# Fitting an antibody to the helical face of HSE1

A lone tryptophan sits at the start of a helix in this target, just after a pair of acidic loop residues. Nearby, another helix displays leucines and aromatic rings. The surface belongs to the class E vacuolar protein-sorting machinery protein HSE1 of the Fusarium solani species complex, and the binder is an antibody Fv.

Target sequence: MFRASAAGPYDDVVIKATDESFTSEDWGAIIEVCDKVSGDQNGPKEAVQSIIRRLAHRNANVQLYTLEVRFACCLYVSSTNSHIARPCACAKLR

Starting Fv: VH: QVQLQESGPGLVKPSQTLSLTCSFSGFSQSISRMMLGWIRQPSGKGLEWLAYIISRDKAFYNPSLKSRLTISKDTSKNQVSLKITSVTAADTAVYFCARTRIKGAAYWGQGTLVTVSS VL: DIQMTQSTSSLSASVGDRVTITCRASQRINFSLAWYQQKPGKAVKLLIYYASNLQSGVPSRFSGSGSGTDYTLTISSLQQEDFATYFCQQRYYFPTTFGQGTKLEIK

Co-folded model of the target and the binder:
Amino acid sequence: MFRASAAGPYDDVVIKATDESFTSEDWGAIIEVCDKVSGDQNGPKEAVQSIIRRLAHRNANVQLYTLEVRFACCLYVSSTNSHIARPCACAKLR
Amino acid sequence: QVQLQESGPGLVKPSQTLSLTCSFSGFSQSISRMMLGWIRQPSGKGLEWLAYIISRDKAFYNPSLKSRLTISKDTSKNQVSLKITSVTAADTAVYFCARTRIKGAAYWGQGTLVTVSS
Amino acid sequence: DIQMTQSTSSLSASVGDRVTITCRASQRINFSLAWYQQKPGKAVKLLIYYASNLQSGVPSRFSGSGSGTDYTLTISSLQQEDFATYFCQQRYYFPTTFGQGTKLEIK
Repeated sequence: MFRASAAGPYDDVVIKATDESFTSEDWGAIIEVCDKVSGDQNGPKEAVQSIIRRLAHRNANVQLYTLEVRFACCLYVSSTNSHIARPCACAKLR
Repeated sequence: QVQLQESGPGLVKPSQTLSLTCSFSGFSQSISRMMLGWIRQPSGKGLEWLAYIISRDKAFYNPSLKSRLTISKDTSKNQVSLKITSVTAADTAVYFCARTRIKGAAYWGQGTLVTVSS
Repeated sequence: DIQMTQSTSSLSASVGDRVTITCRASQRINFSLAWYQQKPGKAVKLLIYYASNLQSGVPSRFSGSGSGTDYTLTISSLQQEDFATYFCQQRYYFPTTFGQGTKLEIK
């Protein structure tokens, strides 16, 4: 158990959207992450940290669900900046 | 038996609006919980992504089509629709609907040909 | 938009052959690449996701590899039912884009 970094403000909502018991992605929960993140000025920066922490999970399905959260957040950002092709900068892969 | 089936007009005249419907069956989940989209393929050419929808308020469009696109979802009918306004011959293609995830599009319809011709 | 290039548009091969199809992205796409199989009159089939993961129900003779801008689909022992057109798709940049396709034909 690490005592270093405290849980971030989006850890709970990311964990809720990436539960390892899911048999398929939950877009309702994923939308909730994106809505909460877009409502905060530091939301995107903090969301990247929560996503990175969740990608460290050993379960492959949790990793895939977490990448789905990243994808959705990038769709939110990209849909408002349609003139520029950009990498989805919300999370590092692997 | 999971199936997606496109329905379209076959032939549309230039400047008119092209309307497509995709019907979903055999899924254990409601389409309200899915990301669904449209992709097209002009004859002998590559695939072009058009739109995604995950709820009535959360739709995403290919910017290259200059807001000519409208995607909508009717969960009571298990249907997704696409409209393309002001069509030209460049919009002639086979149109596919698909369910997509981070993995990609795992379920596709068989496609419906739409020809734009006077 | 990110261009996806499949340099070979058509490829002839025989049953039993090992076949490799390539796909190159105009920028790094960080493994966010999928491979699809398309046959006339049939629904498109997802084969490989996230560059190297085999989709459920796809035969193990299919495999994917690559990194950065260069990705490959390999069929280790070609079967009669594998003659089709194969497309790659990048899902890292908005909008998602596809390669032009590689048609695999009977020699």

Every structure and outcome here is a computational prediction, with no assay behind it. Binder residues are marked HC (heavy chain) or LC (light chain), and unmarked residues are the target's. Numbering runs sequentially along each chain, without an antibody scheme. Each mutant is built on the best design so far, the template, and compared with it.

## The patch around Leu75

Problem: What happens if we combine HC Phe60 to Leu, LC Tyr92 to His and LC Tyr93 to Lys?

Solution: The trio is expected to hurt. In the template, HC Phe60 lies against Leu75, Tyr76 and Ser79, LC Tyr92 against Arg70 and Pro87, and LC Tyr93 against Arg86 and Pro87. The mutant cannot be placed reliably on the target. Lost aromatic surface may be the cause, but no single swap can be blamed.

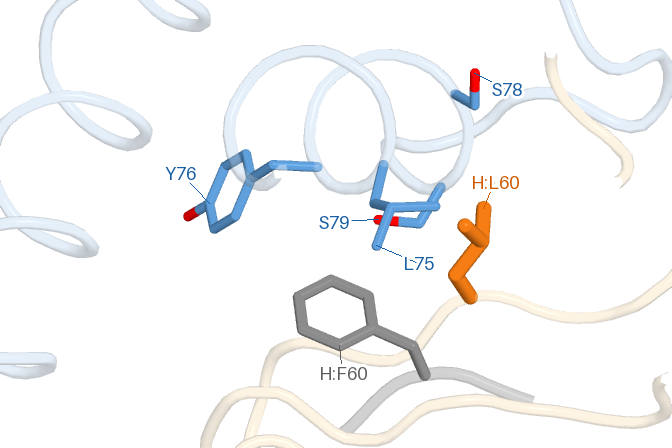
HC Phe60 to Leu beside Leu75, Tyr76 and Ser79, with the old side chain gray, the new one orange and the target's residues blue. Dashes in these pictures mark polar contacts in a single prediction; a bond that most other predictions lack is treated as absent in the text.

Problem: How does LC Phe94 to Arg fare in CDR-L3?

Solution: It is expected to hurt. The phenyl ring rests on Leu75 and Ser78, whereas the arginine mutant has no dependable binding geometry. A flexible, charged side chain is probably poor cover for a leucine.

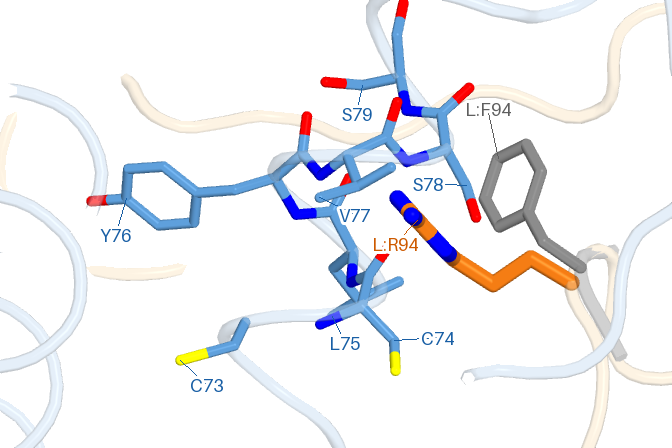
LC Phe94 to Arg, laid onto the earlier design's pose, near Leu75 and Ser78.

## The stretch from Leu64 to Glu68

Problem: What does HC Ile102 to Met do in CDR-H3?

Solution: Little change is expected, so the template stays. Methionine keeps the contacts with Leu67 and Glu68, including a hydrogen bond from its backbone to Glu68, and also reaches Leu64. Elsewhere, CDR-L1 picks up Leu93 and Arg94, while HC Lys58 loses its salt bridge to Asp35. The gains and the loss may cancel.

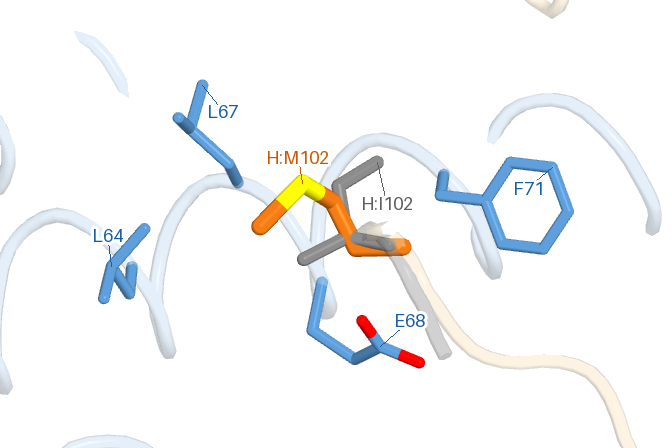
HC Ile102 to Met among Leu64, Leu67, Glu68 and Phe71.

Problem: And LC Tyr49 to Phe, in the framework?

Solution: This is expected to be neutral and is not kept. Either ring only grazes Leu64, so the hydroxyl seems to contribute little. A contact between HC Pro63 and Ser82 disappears at no apparent cost.

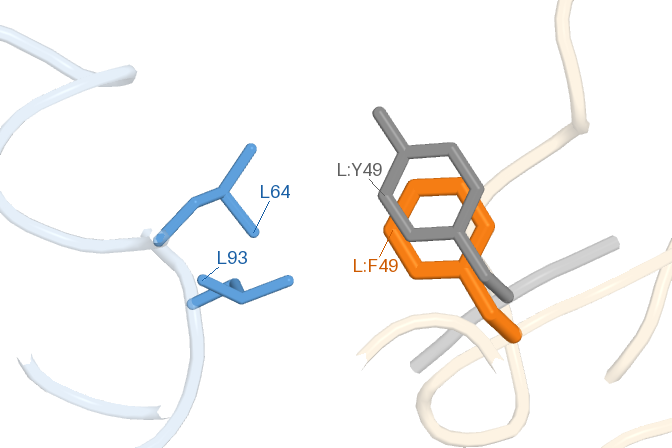
LC Tyr49 to Phe near Leu64 and Leu93.

## CDR-H2 and Tyr76

Problem: What comes of adding a hydroxyl, with HC Phe60 to Tyr?

Solution: The swap is expected to hurt. Phenylalanine fits against Leu75, Tyr76 and Ser79, but with tyrosine the modelled complex becomes uncertain. The spot may have little tolerance for a longer ring with a polar tip.

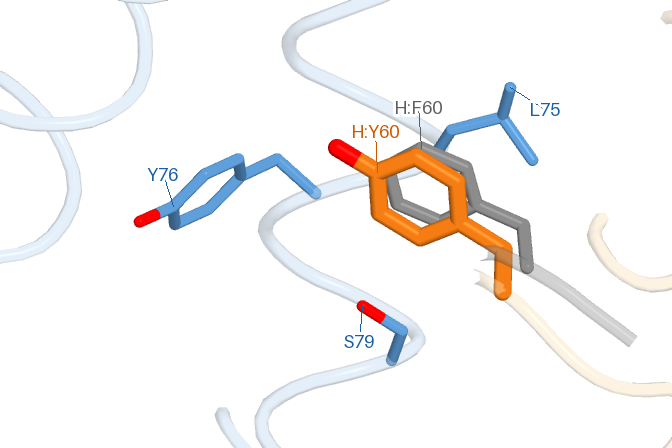
HC Phe60 to Tyr beside Leu75, Tyr76 and Ser79.

Problem: How about HC Lys58 to Met?

Solution: Expect it to hurt. Lysine leans on Tyr76 and forms a salt bridge with Asp35. Methionine has similar reach but no charge, and the mutant finds no convincing placement. The charge probably matters, although the bridge lapsed harmlessly in the HC Met102 mutant.

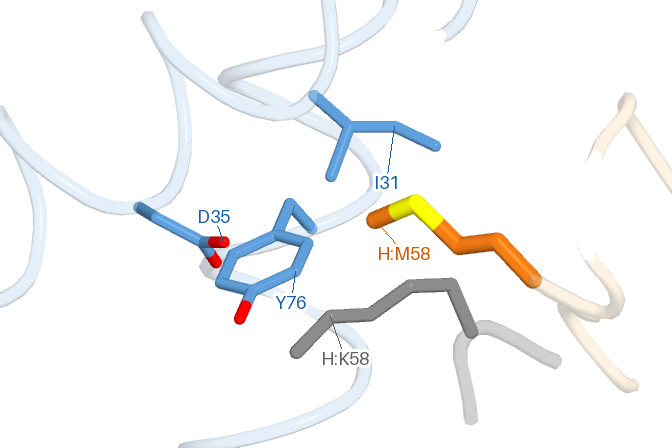
HC Lys58 to Met near Ile31, Asp35 and Tyr76.

Problem: What does a larger ring bring, with HC Phe60 to Trp?

Solution: Tryptophan is expected to hurt, leaving the starting design as the template. No trustworthy arrangement replaces phenylalanine's fit against Leu75, Tyr76 and Ser79. Together with the tyrosine result, this suggests a site with little spare room.

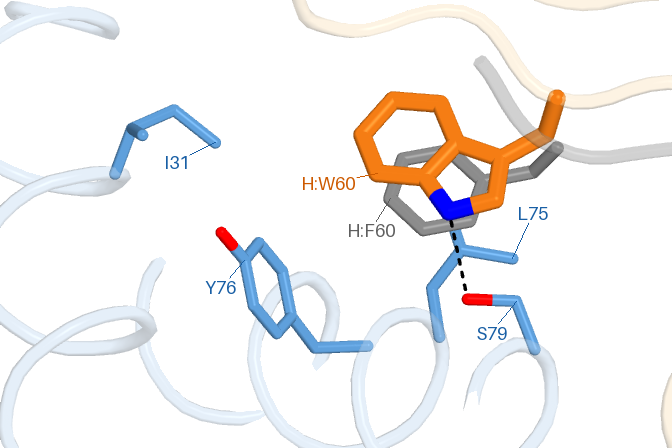
HC Phe60 to Trp with Ile31, Leu75, Tyr76 and Ser79.

## CDR-H1 and the light-chain loops

Problem: What follows from HC Arg33 to Asn in CDR-H1?

Solution: It is expected to help, and this mutant becomes the template. Arginine makes a salt bridge with Asp26. Asparagine instead hydrogen-bonds to the backbone of Glu25 and Trp27 and nestles against the tryptophan. A short amide seems well suited to the start of a helix, where backbone groups often lack partners. The gain comes despite HC Pro63 leaving Ser82 and LC Tyr93 leaving Pro87.

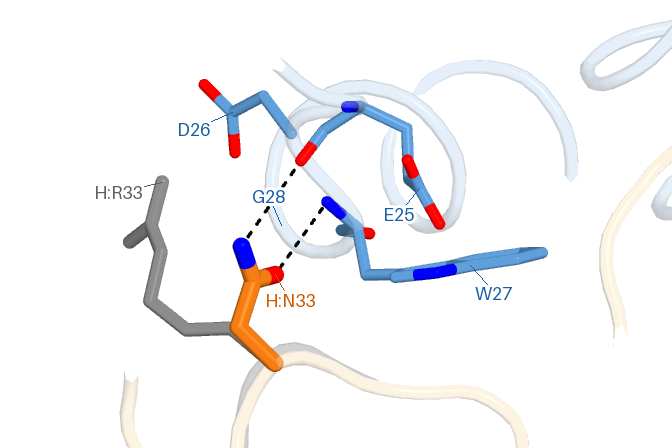
HC Arg33 to Asn beside Glu25, Asp26 and Trp27.

Problem: What is the effect of LC Asn30 to Asp in CDR-L1?

Solution: No real difference is expected, and the template is unchanged. Neither side chain holds a steady contact with the target here. The salt bridge from HC Lys58 to Asp35 drops out without evident penalty.

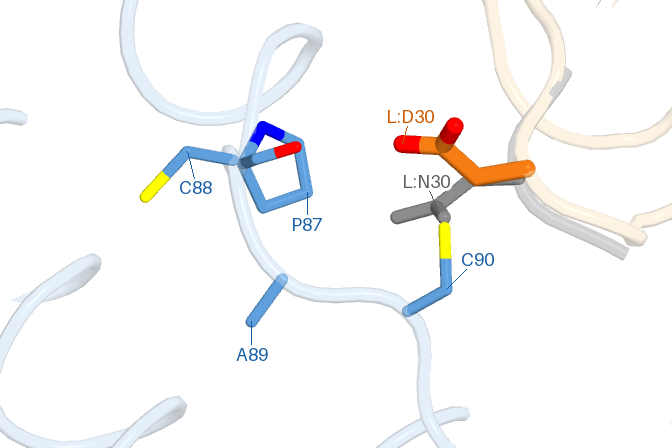
LC Asn30 to Asp with the target's Pro87 to Cys90 segment.

Problem: Next door, how does LC Phe31 to Asp do?

Solution: The expected effect is negligible, so phenylalanine stays. The chemical change is drastic, but neither residue consistently engages the target, which probably explains the tolerance. HC Lys58 again loses its bridge to Asp35.

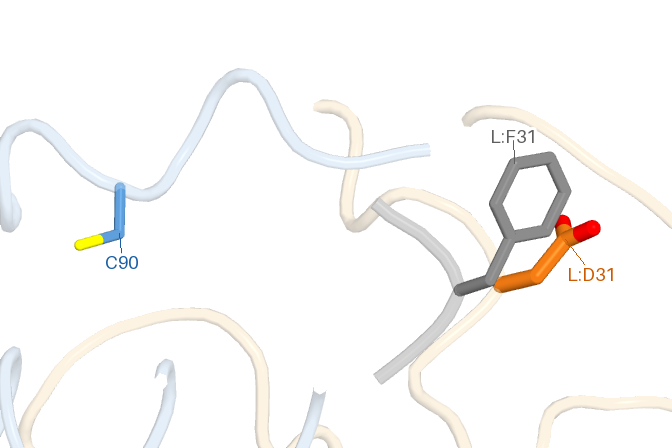
LC Phe31 to Asp near Cys90.

Problem: Back in CDR-H1, what about HC Asn33 to Ile?

Solution: This swap is expected to hurt. Isoleucine's side chain cannot make asparagine's hydrogen bonds to the backbone of Glu25 and Trp27, and it only brushes the tryptophan. HC Ile102 also loses touch with Leu64. Even beside an aromatic ring, polar bonding appears to count for more than greasiness.

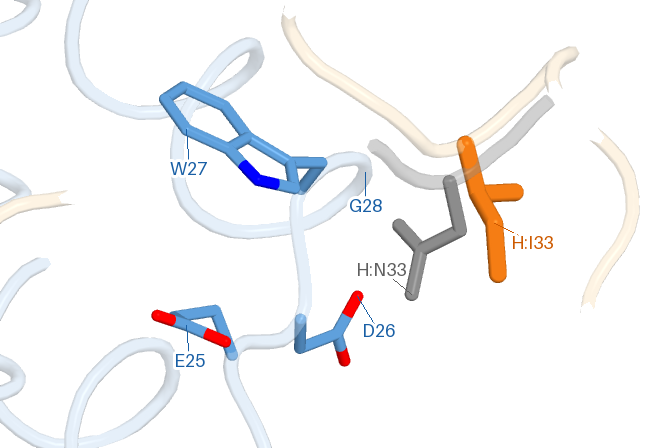
HC Asn33 to Ile beside Glu25, Asp26 and Trp27.

Problem: What happens with LC Tyr92 to Phe in CDR-L3?

Solution: Predicted binding stays level, and tyrosine is retained. Both residues lie against Arg70 and hydrogen-bond to it through their own backbone, which needs no hydroxyl.

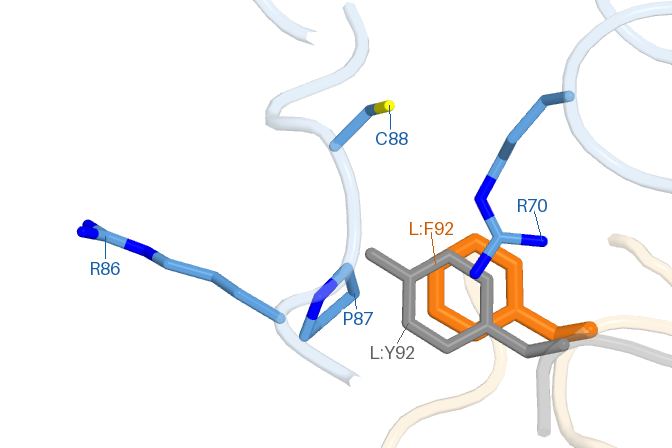
LC Tyr92 to Phe near Arg70, Arg86 and Pro87.

## The helical face and its rim

Problem: How do HC Lys58 to Ile, HC Phe60 to Leu and LC Ser52 to Glu perform together?

Solution: They are expected to hurt badly. In the template, HC Lys58 touches Ile31 and Tyr76 and pairs with Asp35, HC Phe60 covers the Leu75 patch, and LC Ser52 has no regular partner. The mutant's position on the target is unresolved. Losing both charge and ring from CDR-H2 is the likeliest cause, though this mutant cannot separate the swaps.

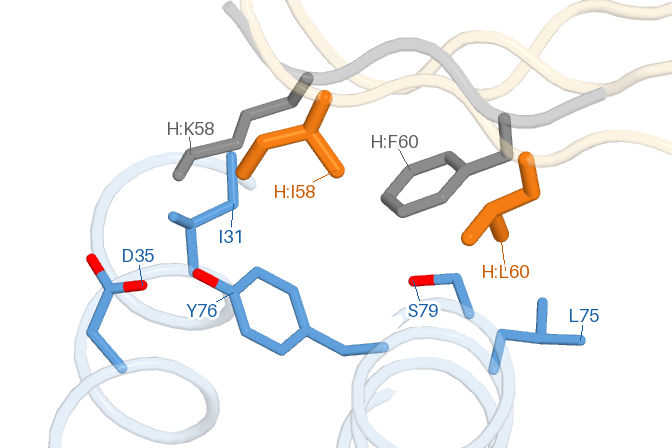
HC Phe60 to Leu and HC Lys58 to Ile with Ile31, Asp35, Leu75 and Tyr76.

Problem: How do HC Lys58 to Arg, HC Ile102 to Ser and LC Ser32 to Leu perform together?

Solution: The set is expected to help, and all three swaps enter the template. HC Arg58 keeps lysine's contacts with Ile31, Asp35 and Tyr76, and adds a hydrogen bond to Tyr76. HC Ser102 gives up isoleucine's hydrophobic contact with Leu64 and Leu67, but hydrogen-bonds to the Leu67 backbone, holds on to Glu68 and meets Phe71. LC Leu32 just reaches Arg70, where serine had no lasting contact. The new hydrogen bonds are a plausible explanation, but the credit belongs to the group.

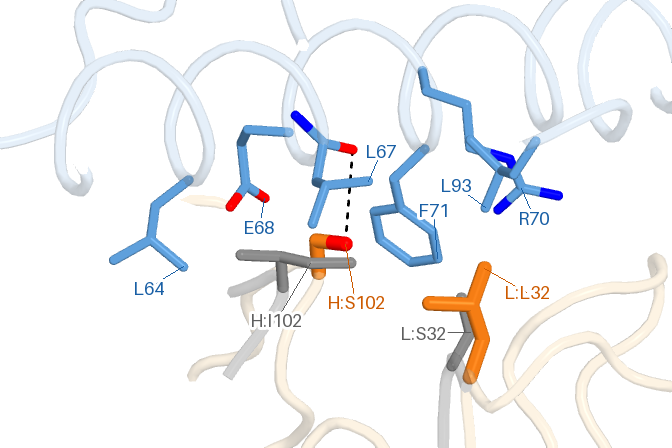
HC Ile102 to Ser and LC Ser32 to Leu among Leu67, Glu68, Arg70 and Phe71.

Problem: On this template, what is the effect of LC Asn30 to Asp?

Solution: Now it is expected to help, and it is carried forward. Asparagine has no stable partner and aspartate merely skims Pro87, so direct contacts do not explain the gain. Elsewhere, LC Phe94 gains Phe71 and Cys74, while HC Lys103 leaves Leu64. The Fv may be seated a little differently. Since the same swap was neutral earlier, its value seems to depend on the surrounding sequence.

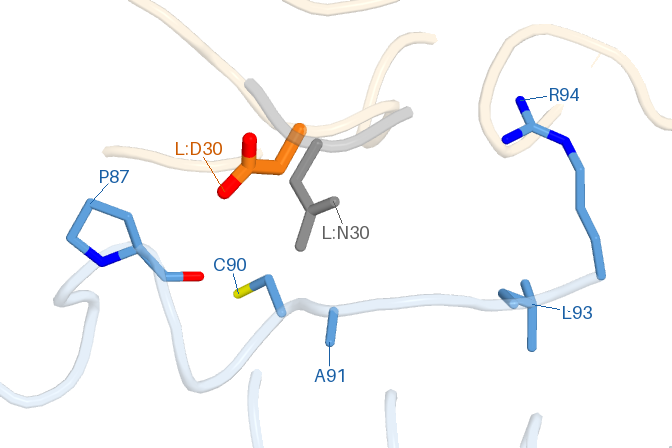
LC Asn30 to Asp near Pro87, Leu93 and Arg94.

Problem: What results from combining HC Asn33 to Ile, HC Phe60 to Tyr and HC Arg99 to Tyr?

Solution: This mutant is expected to hurt a great deal. HC Ile33 loses the hydrogen bonds to the backbone of Glu25 and Trp27. HC Tyr60 keeps Leu75 but trades Tyr76 for Ser79, and HC Tyr99 forfeits the salt bridge to Glu25. Contacts with Ile31, Leu67 and Phe71 also slip, and new links from HC Arg101 and HC Ser102 to Glu68 do not compensate. The first two swaps were each unfavorable alone, while the cost of the third is not isolated.

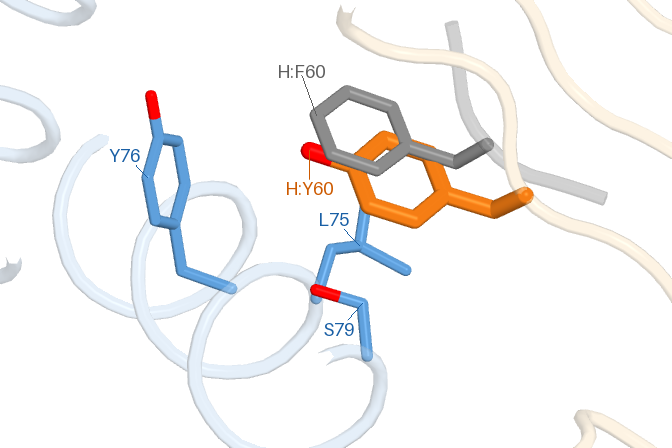
HC Phe60 to Tyr with Leu75, Tyr76 and Ser79.

Problem: What does LC Ser52 to Glu do by itself?

Solution: It is expected to make little difference and is left out. Neither residue at this CDR-L2 position settles against the target. That points to the CDR-H2 swaps as the source of the trouble when this one accompanied them.

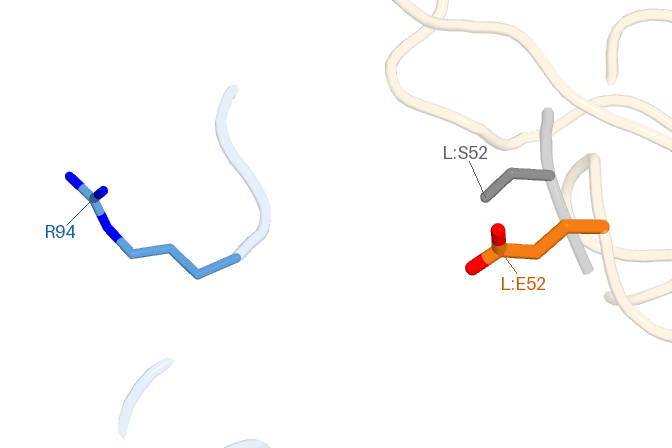
LC Ser52 to Glu with the target's Arg94.

## The whole interface

The best design carries HC Arg33 to Asn, HC Lys58 to Arg, HC Ile102 to Ser, LC Asn30 to Asp and LC Ser32 to Leu. It is predicted to bind far better than the start, and its interface is modelled with confidence.

Final Fv: VH: QVQLQESGPGLVKPSQTLSLTCSFSGFSQSISNMMLGWIRQPSGKGLEWLAYIISRDRAFYNPSLKSRLTISKDTSKNQVSLKITSVTAADTAVYFCARTRSKGAAYWGQGTLVTVSS VL: DIQMTQSTSSLSASVGDRVTITCRASQRIDFLLAWYQQKPGKAVKLLIYYASNLQSGVPSRFSGSGSGTDYTLTISSLQQEDFATYFCQQRYYFPTTFGQGTKLEIK

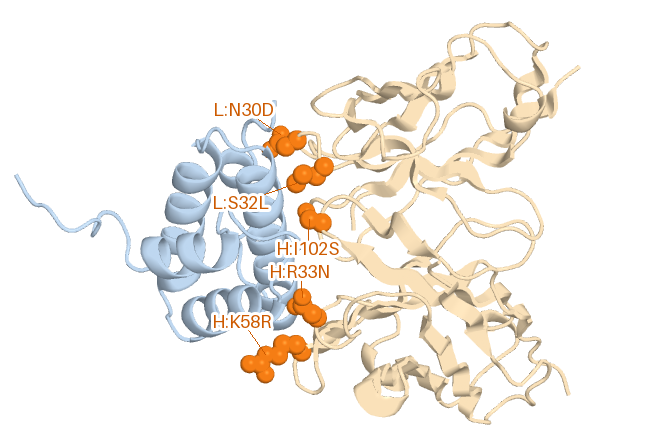
The final complex, with the target pale blue, the binder pale orange and the side chains that differ from the start as orange spheres.

Around Trp27, the predictions favor a short amide that can bond to the target's backbone: HC Asn33 beats both arginine and isoleucine. HC Met35 and HC Ile54 give the tryptophan hydrophobic company, while HC Arg99 and HC Arg101 pair with Glu25.

Over Leu75, they favor phenylalanine at HC position 60 and LC position 94. Facing Asp35 and Tyr76, HC position 58 does best with a long, positive side chain. HC position 102 is more permissive, since its backbone bonds to Glu68 with isoleucine, methionine or serine. Peripheral light-chain positions mostly tolerate change, and LC Asp30 is favored only in the later template.

The swaps to avoid, by these predictions, are those that enlarge HC Phe60, put arginine in place of LC Phe94, remove the charge at HC position 58 or give HC Asn33's place to a hydrophobic side chain such as isoleucine.